How does a small helical protein grip a surface that mixes bulky aromatic rings with polar and charged groups? It has to cover the greasy parts closely while leaving each polar group either a partner or access to water. Our target is the small t antigen of B-lymphotropic polyomavirus, and our binder is a 74-residue minibinder with three helices.

Target sequence: MDQTLSKEERNELMDLLQITRAAWGNLSMMKKAYKNVSKLYHPDKGGDSAKMQRLNELFQRVQVTLMEIRSQCGSSSSQVAWFFWDENFRTLGAFLGEKFNEKIIGLYPTCTKFVRANCNCIVCLLKKQHAGTKKNLKKPCLVWGECWCYKCYLVWFGFPEDFTSFRYWTLLMANMDLSMLKLWTELGF

Starting binder: MKKEKAVELYNKAYAFAKRNGASAALLSMLNVLFVVFLDDDDDDDDDEAYEFLKKMLKRMKKNLKKERKEKKKQ

Here is the predicted structure of the unmutated complex.
């Protein structure tokens, strides 16, 4: 049961990885960060070997725990796994796991360009949030954080509407806290 | 190294954003971008990612200044 990291251990691991605590549970980001900080902590380059040892201990426990959770999610215990995800893997990427790429956009680039009333991909859900907030799909948010939709991201950063801009937006969305995105509220459950 | 410059740029951008009232979401975005940039398992075109990061941070700085000015008018 308690092979998972405590809240304090989780925060310690994320600090050792030198990435945002909001990335907790995004294994792809955590693995990339692990490789990067391993070079910093390497004893041959004057790194802190105690940090390296602690990092390895915590990171191995996460990998084992995540494999166990994914095994349970493939069984009849999906509701228990949901509560575990809600507590320990709170980013959009961690929540969706392997389904992130499928869920982030229903049809590229159509979902980025048009209103699709029956589409529940993240792009379309965030467009609906924008419409509810601004009462006008064309009016962008002037403050980053008022809405997370792809169009506002493009306007706020001044990026062209192309796949590179979209790819970076999806990476940002994957690492956003699910509660800050308010997606379960939008879904109604 | 470019890695050391990226870390230095990140620290300055994060401090600037925090000092200027950036949301937790913007701070999280900064962390994501630097983690992606520091991934050395990607292909060999890290210069493109670094220039993209610089453009994003320049725009972020400009927009945060606008945001502060808008708040002061209220």
């Amino acid at each position: 049961m308690d092979q998972t990291l405590s809240k304090e251990e989780r925060n310690e691991l994320m600090d050792l990885l030198q990435i945002t605590r909001a990335a907790w549970g995004n294994l792809s980001m955590m693995k990339k960060a692990y490789k990067n900080v391993s070079k910093l902590y390497h004893p041959d380059k004057g790194g802190d070997s105690a940090k390296m040892q602690r990092l390895n201990e915590l990171f191995q426990r996460v990998q084992v725990t995540l494999m166990e959770i994914r095994s349970q999610c493939g069984s009849s215990s999906s509701q228990v796994a949901w509560f575990f995800w809600d507590e320990n893997f709170r980013t959009l990427g961690a929540f969706l796991g392997e389904k992130f790429n499928e869920k982030i956009i229903g049809l590229y680039p159509t979902c980025t360009k048009f209103v699709r009333a029956n589409c529940n991909c993240i792009v379309c859900l965030l467009k609906k949030q924008h419409a509810g907030t601004k009462k006008n799909l064309k009016k962008p948010c002037l403050v980053w954080g008022e809405c997370w939709c792809y169009k506002c991201y493009l306007v706020w950063f001044g990026f062209p509407e192309d796949f590179t801009s979209f790819r970076y937006w999806t990476l940002l969305m994957a690492n956003m806290d699910l509660s800050m995105l308010k997606l379960w509220t939008e879904l109604g459950f | 190294m470019k890695k050391e410059k990226a870390v230095e740029l990140y620290n300055k951008a994060y401090a600037f954003a925090k000092r200027n009232g950036a949301s937790a979401a913007l701070l999280s975005m900064l962390n994501v971008l630097f983690v992606v940039f520091l991934d050395d398992d990607d292909d060999d075109d890290d210069d493109e990612a670094y220039e993209f990061l610089k453009k994003m941070l320049k725009r972020m700085k400009k927009n945060l200044k606008k945001e502060r000015k808008e708040k002061k008018k209220q």

Every structure and outcome here comes from computational prediction of the interface, not from measurement. Each trial makes substitutions in the best binder so far, called the reference. At first that is the starting design, which has no reliable predicted placement on the target.

Problem: If A25S/L26D is adopted, is it worth keeping for binding?

Solution: Not especially; predicted binding stays just as poor. Making these neighbours in helix 2 more polar still gives no reliable placement, so the reference stands.

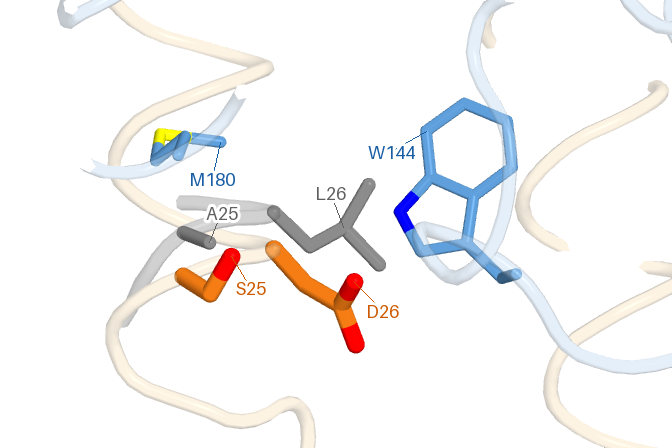
A25S/L26D near target W144 and M180, with the old binder overlaid on the new pose, old side chains gray, new ones orange and target residues blue. Throughout, dashed lines are the polar contacts of just the one model drawn; the text counts only contacts that most of the models share.

Problem: Does F52I/K55R gain or lose affinity relative to the reference?

Solution: Neither, by prediction. Helix 3 trades a ring for a branched chain and one positive group for another, yet no dependable interface appears. We keep neither.

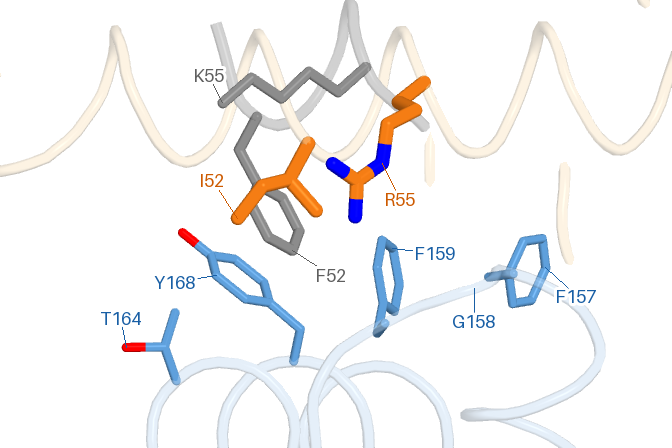
F52I/K55R near target F157, G158, F159, T164 and Y168.

Problem: Is A24L/M29Y/L38T an upgrade for binding?

Solution: No, it is a predicted sideways move. Helix 2 gains bulk at two positions and a small polar group at a third, but its placement remains uncertain, and the reference stays.

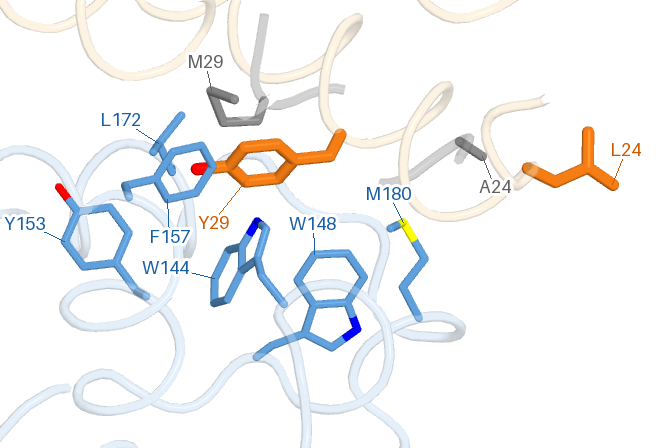
A24L/M29Y near target W144, W148, F157 and M180.

Problem: Would M56S/R59V/N63Q be worth keeping?

Solution: Not especially; modelled binding is equally poor. Shortening two side chains in helix 3 and lengthening an amide leaves us with no trustworthy contacts to interpret.

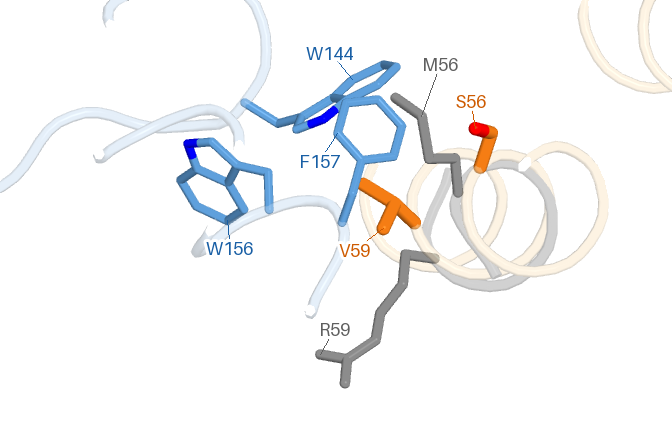
M56S/R59V near target W144, W156 and F157, with the old binder overlaid.

Problem: Does E4K/V35A/A49P gain or lose affinity?

Solution: Neither is predicted. A charge reversal in helix 1, a smaller side chain in helix 2 and a proline in helix 3 leave the binder without a settled position. The starting design remains the reference.

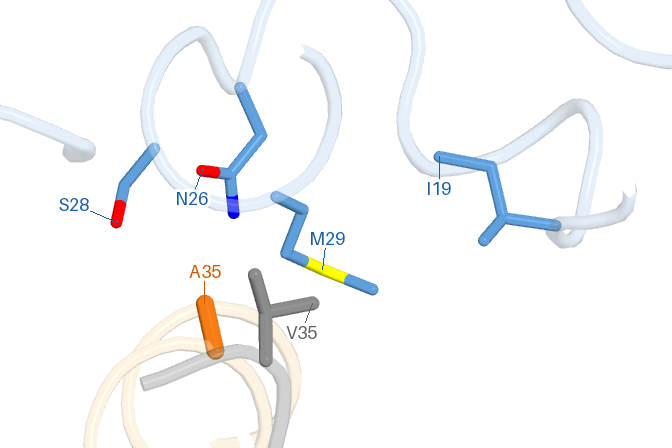
V35A near target I19, N26, S28 and M29.

Problem: Is V7E/F34Y/V35T an upgrade over the reference?

Solution: Yes, a large predicted upgrade, and all three carry forward. A credible interface now appears. In helix 2, Y34 lies against target S28, M29 and K32, while T35 hydrogen-bonds to target S28 and touches target N175. Each adds a hydroxyl to a familiar shape, which plausibly suits this partly polar patch. Binder E7, in helix 1, makes no consistent contact, but this trial cannot divide the credit.

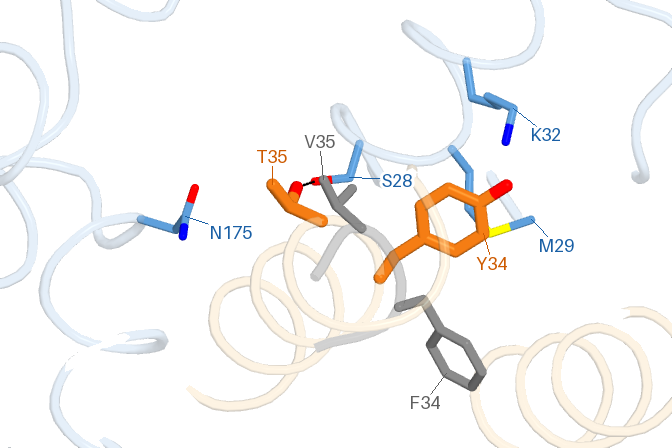
F34Y/V35T near target S28, M29, K32 and N175, with the old binder overlaid.

Problem: If we adopt V32N/M56F/E67M, is it worth keeping?

Solution: No, predicted binding declines sharply, and the placement becomes unreliable. In the reference, V32 sits against target L172, N175 and M176, M56 meets target F157 and F159, and E67 grazes target V143. An amide in a largely greasy spot could be costly, as could a rigid ring replacing flexible methionine.

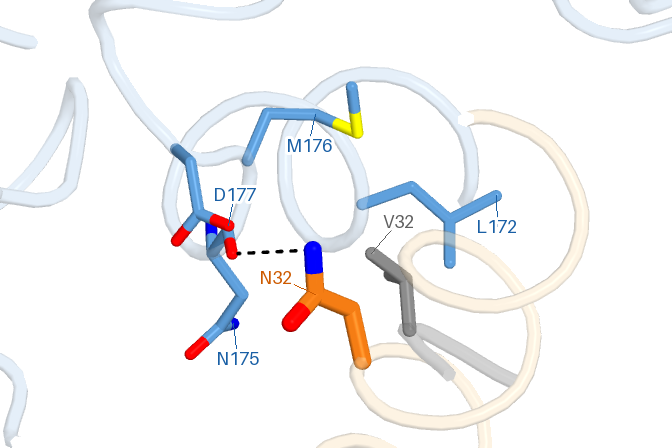
V32N near target L172, N175, M176 and D177.

Problem: Does Y34D/L38Q/D39Y gain or lose affinity?

Solution: It loses a great deal of predicted affinity, along with its defined position. Aspartate cannot supply the broad ring that binder Y34 lays against target S28, M29 and K32. In the reference, L38 also makes a backbone hydrogen bond to target K32, and loop residue D39 brushes target K32 and K35, so any of the three substitutions might disturb this patch.

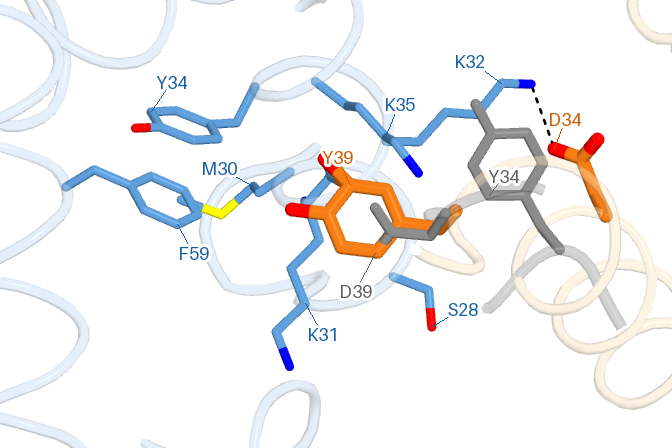
Binder Y34D/D39Y near target S28, K31, K32 and K35.

Problem: Is K18E/L26I an upgrade for binding?

Solution: No, the prediction is a sideways move, and the reference stays. In helix 1, K18 hydrogen-bonds to the backbone of target A22 and W24; E18 keeps the first partner and exchanges the second for target T20. Binder I26 touches target W144 more lightly than leucine does. Elsewhere, binder E7 gains a salt bridge to target K32 while contacts with target N26 are lost, so the changes may roughly cancel.

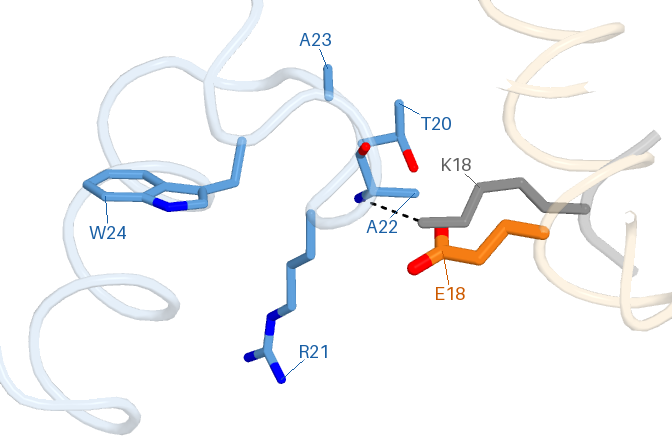
K18E near target T20, A22 and W24.

Problem: Would Y10L/F37Y/E67M be worth keeping?

Solution: No, modelled binding falls steeply, leaving no dependable pose. Binder Y10, in helix 1, hydrogen-bonds to target N26 and rests on target M29; a leucine side chain cannot make that bond. Binder F37 meets target Y168, where an added hydroxyl may fit poorly. Either could explain the loss, as could replacing E67 beside target V143.

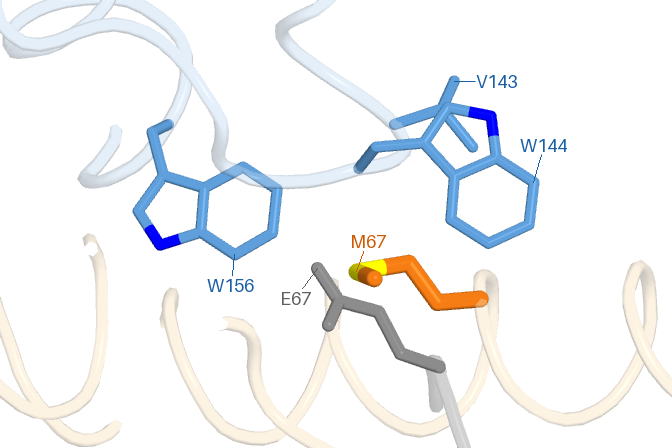
E67M near target V143, W144 and W156.

Problem: Does M29F/D46N/F52I gain or lose affinity?

Solution: It gains predicted affinity and becomes the reference. In helix 2, F29 keeps methionine's contacts with target W144 and F157 and adds target W148, suggesting that a ring suits this aromatic cluster. Binder I52 keeps target Y168 but gives up target F159, while loop residue N46 now grazes that tyrosine. Binder E48 also gains a salt bridge to target R167, so the benefit may be shared.

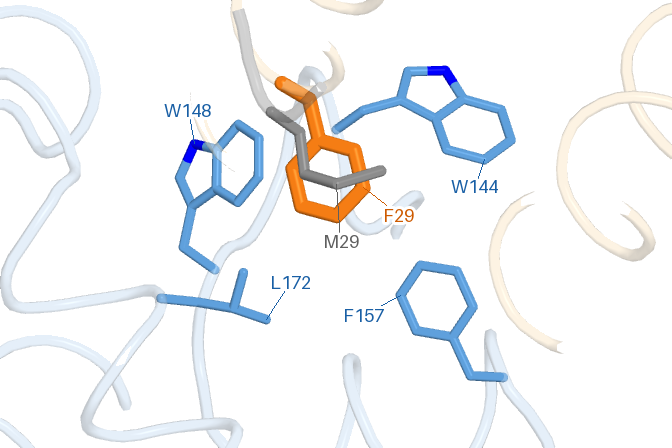
M29F near target W144, W148, F157 and L172.

Problem: Is A25I/D41E/R59W an upgrade?

Solution: No, it is a severe predicted downgrade with no reliable placement. In helix 3, R59 lies along target W156 and F157 and hydrogen-bonds to the former's backbone. Tryptophan probably cannot reproduce that reach and geometry. Binder A25 only skims target W144, G145 and M180, and D41 skims target K32, but enlarging them may also contribute.

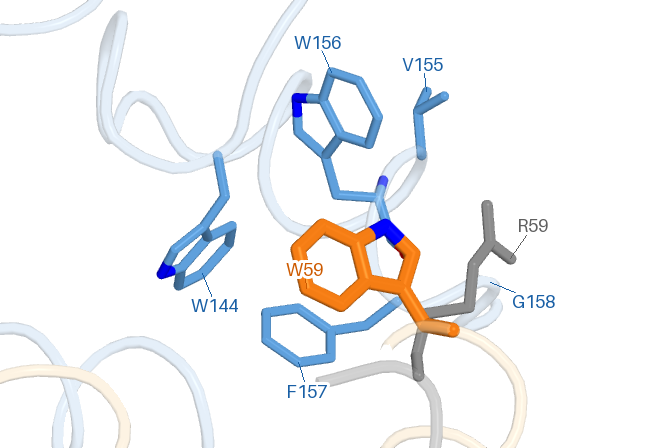
R59W near target W144, W156, F157 and G158.

Problem: If Y34F/T35V is adopted, is it worth keeping?

Solution: No, predicted binding declines greatly and the pose becomes uncertain. In the current reference, Y34 contacts target M29 and T35 contacts target N175. Both revert to their nonpolar starting residues while binder E7 remains. We can infer that at least one hydroxyl matters, and that E7 does not suffice.

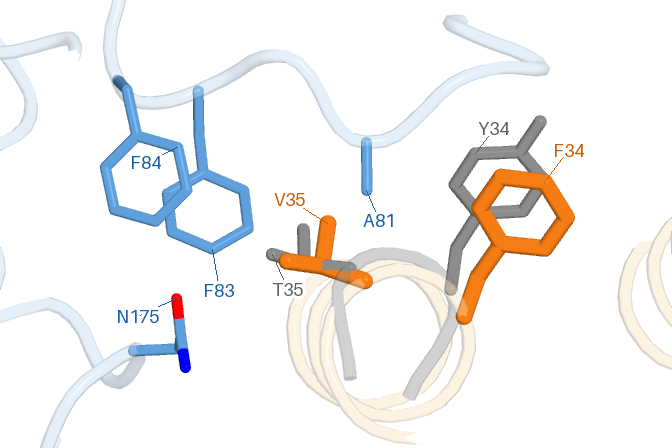
Y34F/T35V with target A81, F83, F84 and N175, with the old binder overlaid.

Problem: Does V36W/R59L gain or lose affinity?

Solution: It loses heavily in the prediction, with no settled pose. In helix 2, V36 nestles against target L171, L172 and N175, where tryptophan may be too large. Leucine at binder position 59 stays greasy but cannot donate arginine's hydrogen bond to the backbone of target W156.

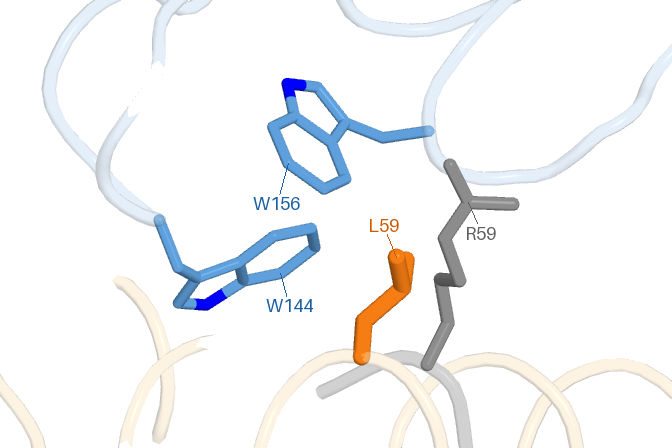
R59L near target W144 and W156, with the old binder overlaid.

Problem: Is S28K/M60I an upgrade over the reference?

Solution: Yes, it is a predicted upgrade, and both carry forward. Binder K28 contacts target M180, as serine does, but offers a longer hydrocarbon stem. In helix 3, I60 reaches target F157, whereas methionine has no consistent partner. Better packing is plausible, though contacts also move elsewhere: binder Y10 regains target M29, while binder F29 loses target F157.

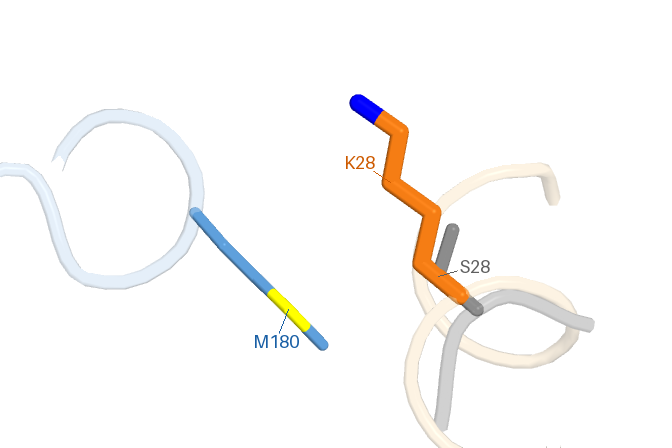
S28K beside target M180.

Problem: Would T35V/K54R/M56F be worth keeping?

Solution: No, predicted binding declines, and the binder shifts. Valine loses the hydrogen bond from binder T35 to target S28 and only brushes target N26 and N175. Binder F56 retains methionine's partners, target Y153, F157 and F159, and adds target L172; position 54 has no steady partner either way. The missing hydroxyl or the bulkier ring may be responsible.

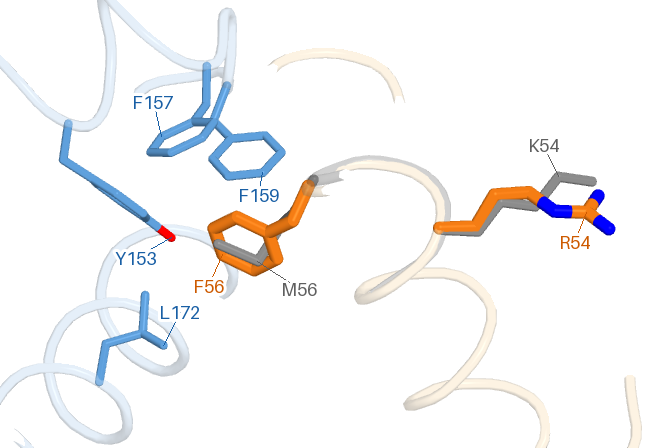
K54R/M56F with target Y153, F157, F159 and L172, with the old binder overlaid.

Problem: Does Y14N/F37I gain or lose affinity?

Solution: It loses much of its predicted affinity, and its placement becomes uncertain. Binder Y14, in helix 1, rests on target A23 and N26, and binder F37 on target Y168. The smaller replacements probably cannot cover those surfaces as the rings do.

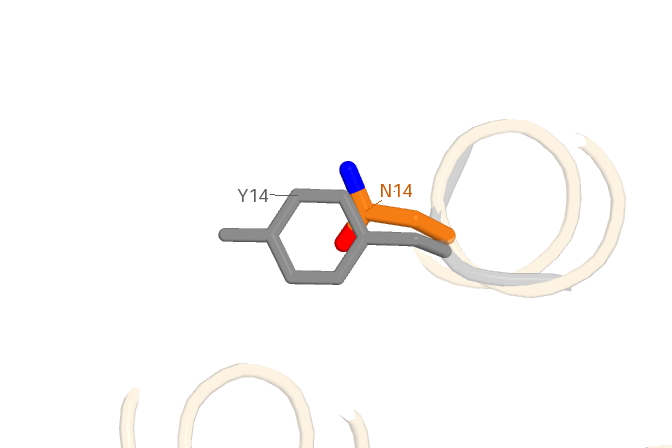
Y14N with the old binder overlaid and no target residue close enough to draw.

Problem: Is K28Q/K55I an upgrade for binding?

Solution: No, it is a predicted downgrade, so the reference stays. Binder Q28 keeps target M180 and adds a hydrogen bond to target D177. In helix 3, I55 still touches target F159 but lacks lysine's hydrogen bond to the backbone of target G158, and binder N31 loses its bond to target N26. These losses may outweigh the new bond.

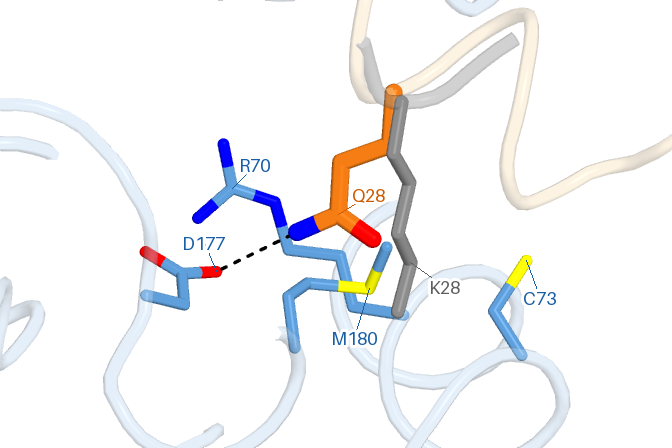
K28Q near target R70, C73, D177 and M180.

Problem: If D39P/I52F/M56F is adopted, is it worth keeping?

Solution: No, predicted binding declines greatly. Binder D39 only grazes target S28 and K32, whereas P39 makes a backbone hydrogen bond to that lysine. Both new rings keep their predecessors' partners, with F52 adding target T164 and S165 and F56 adding target L172. These gains do not explain the result; crowding around target F159, or the altered contacts of binder helix 1, might.

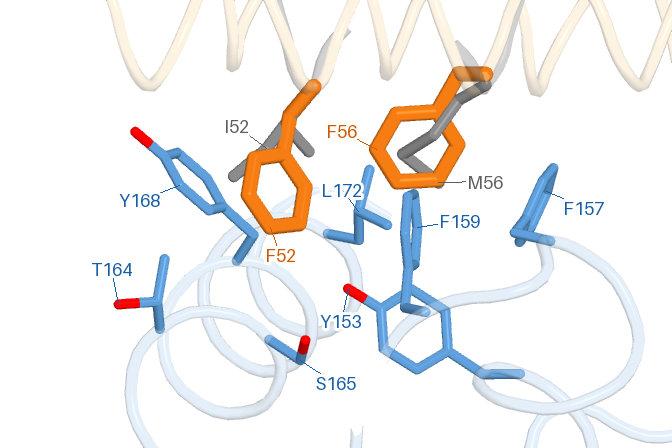
I52F/M56F near target Y153, F157, F159, Y168 and L172.

The best design overall carries V7E/S28K/M29F/F34Y/V35T/D46N/F52I/M60I, with a confidently modelled interface and far better predicted binding than the start.

Final binder: MKKEKAEELYNKAYAFAKRNGASAALLKFLNVLYTVFLDDDDDDDNDEAYEILKKMLKRIKKNLKKERKEKKKQ

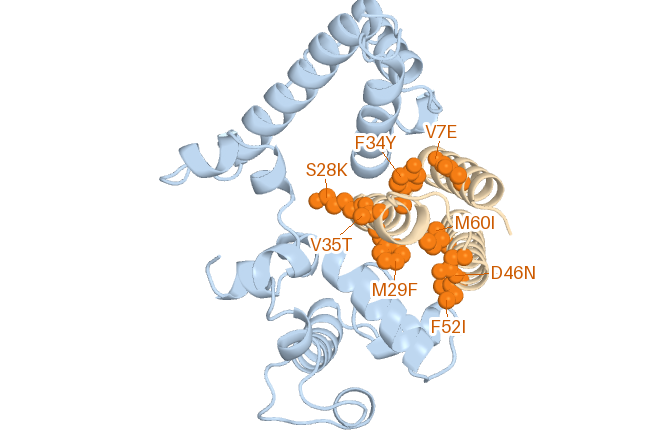
The final complex, with the target pale blue, the binder pale orange and side chains that differ from the start as orange spheres.

What, then, does this target want? At the partly polar patch around target N26, S28, M29 and K32, the predictions favor side chains that combine packing with polar groups: binder Y10, Y14, N31 and especially the Y34 and T35 pair. Against the greasier surface, they favor binder F29 beside target W144 and W148, compact V32 and V36 beside target L172, and F37 beside target Y168. Along helix 3, they favor aliphatic I52, M56 and I60 against the target's rings, with long K55 and R59 reaching its backbone.

Because the substitutions come in groups, the cautions are inferences too. The predictions argue against removing both hydroxyls at binder positions 34 and 35, replacing the rings at 10, 14 and 37, losing the hydrogen-bond donors at 55 and 59, or putting large rings at 36 and 56, even where a ring adds contacts.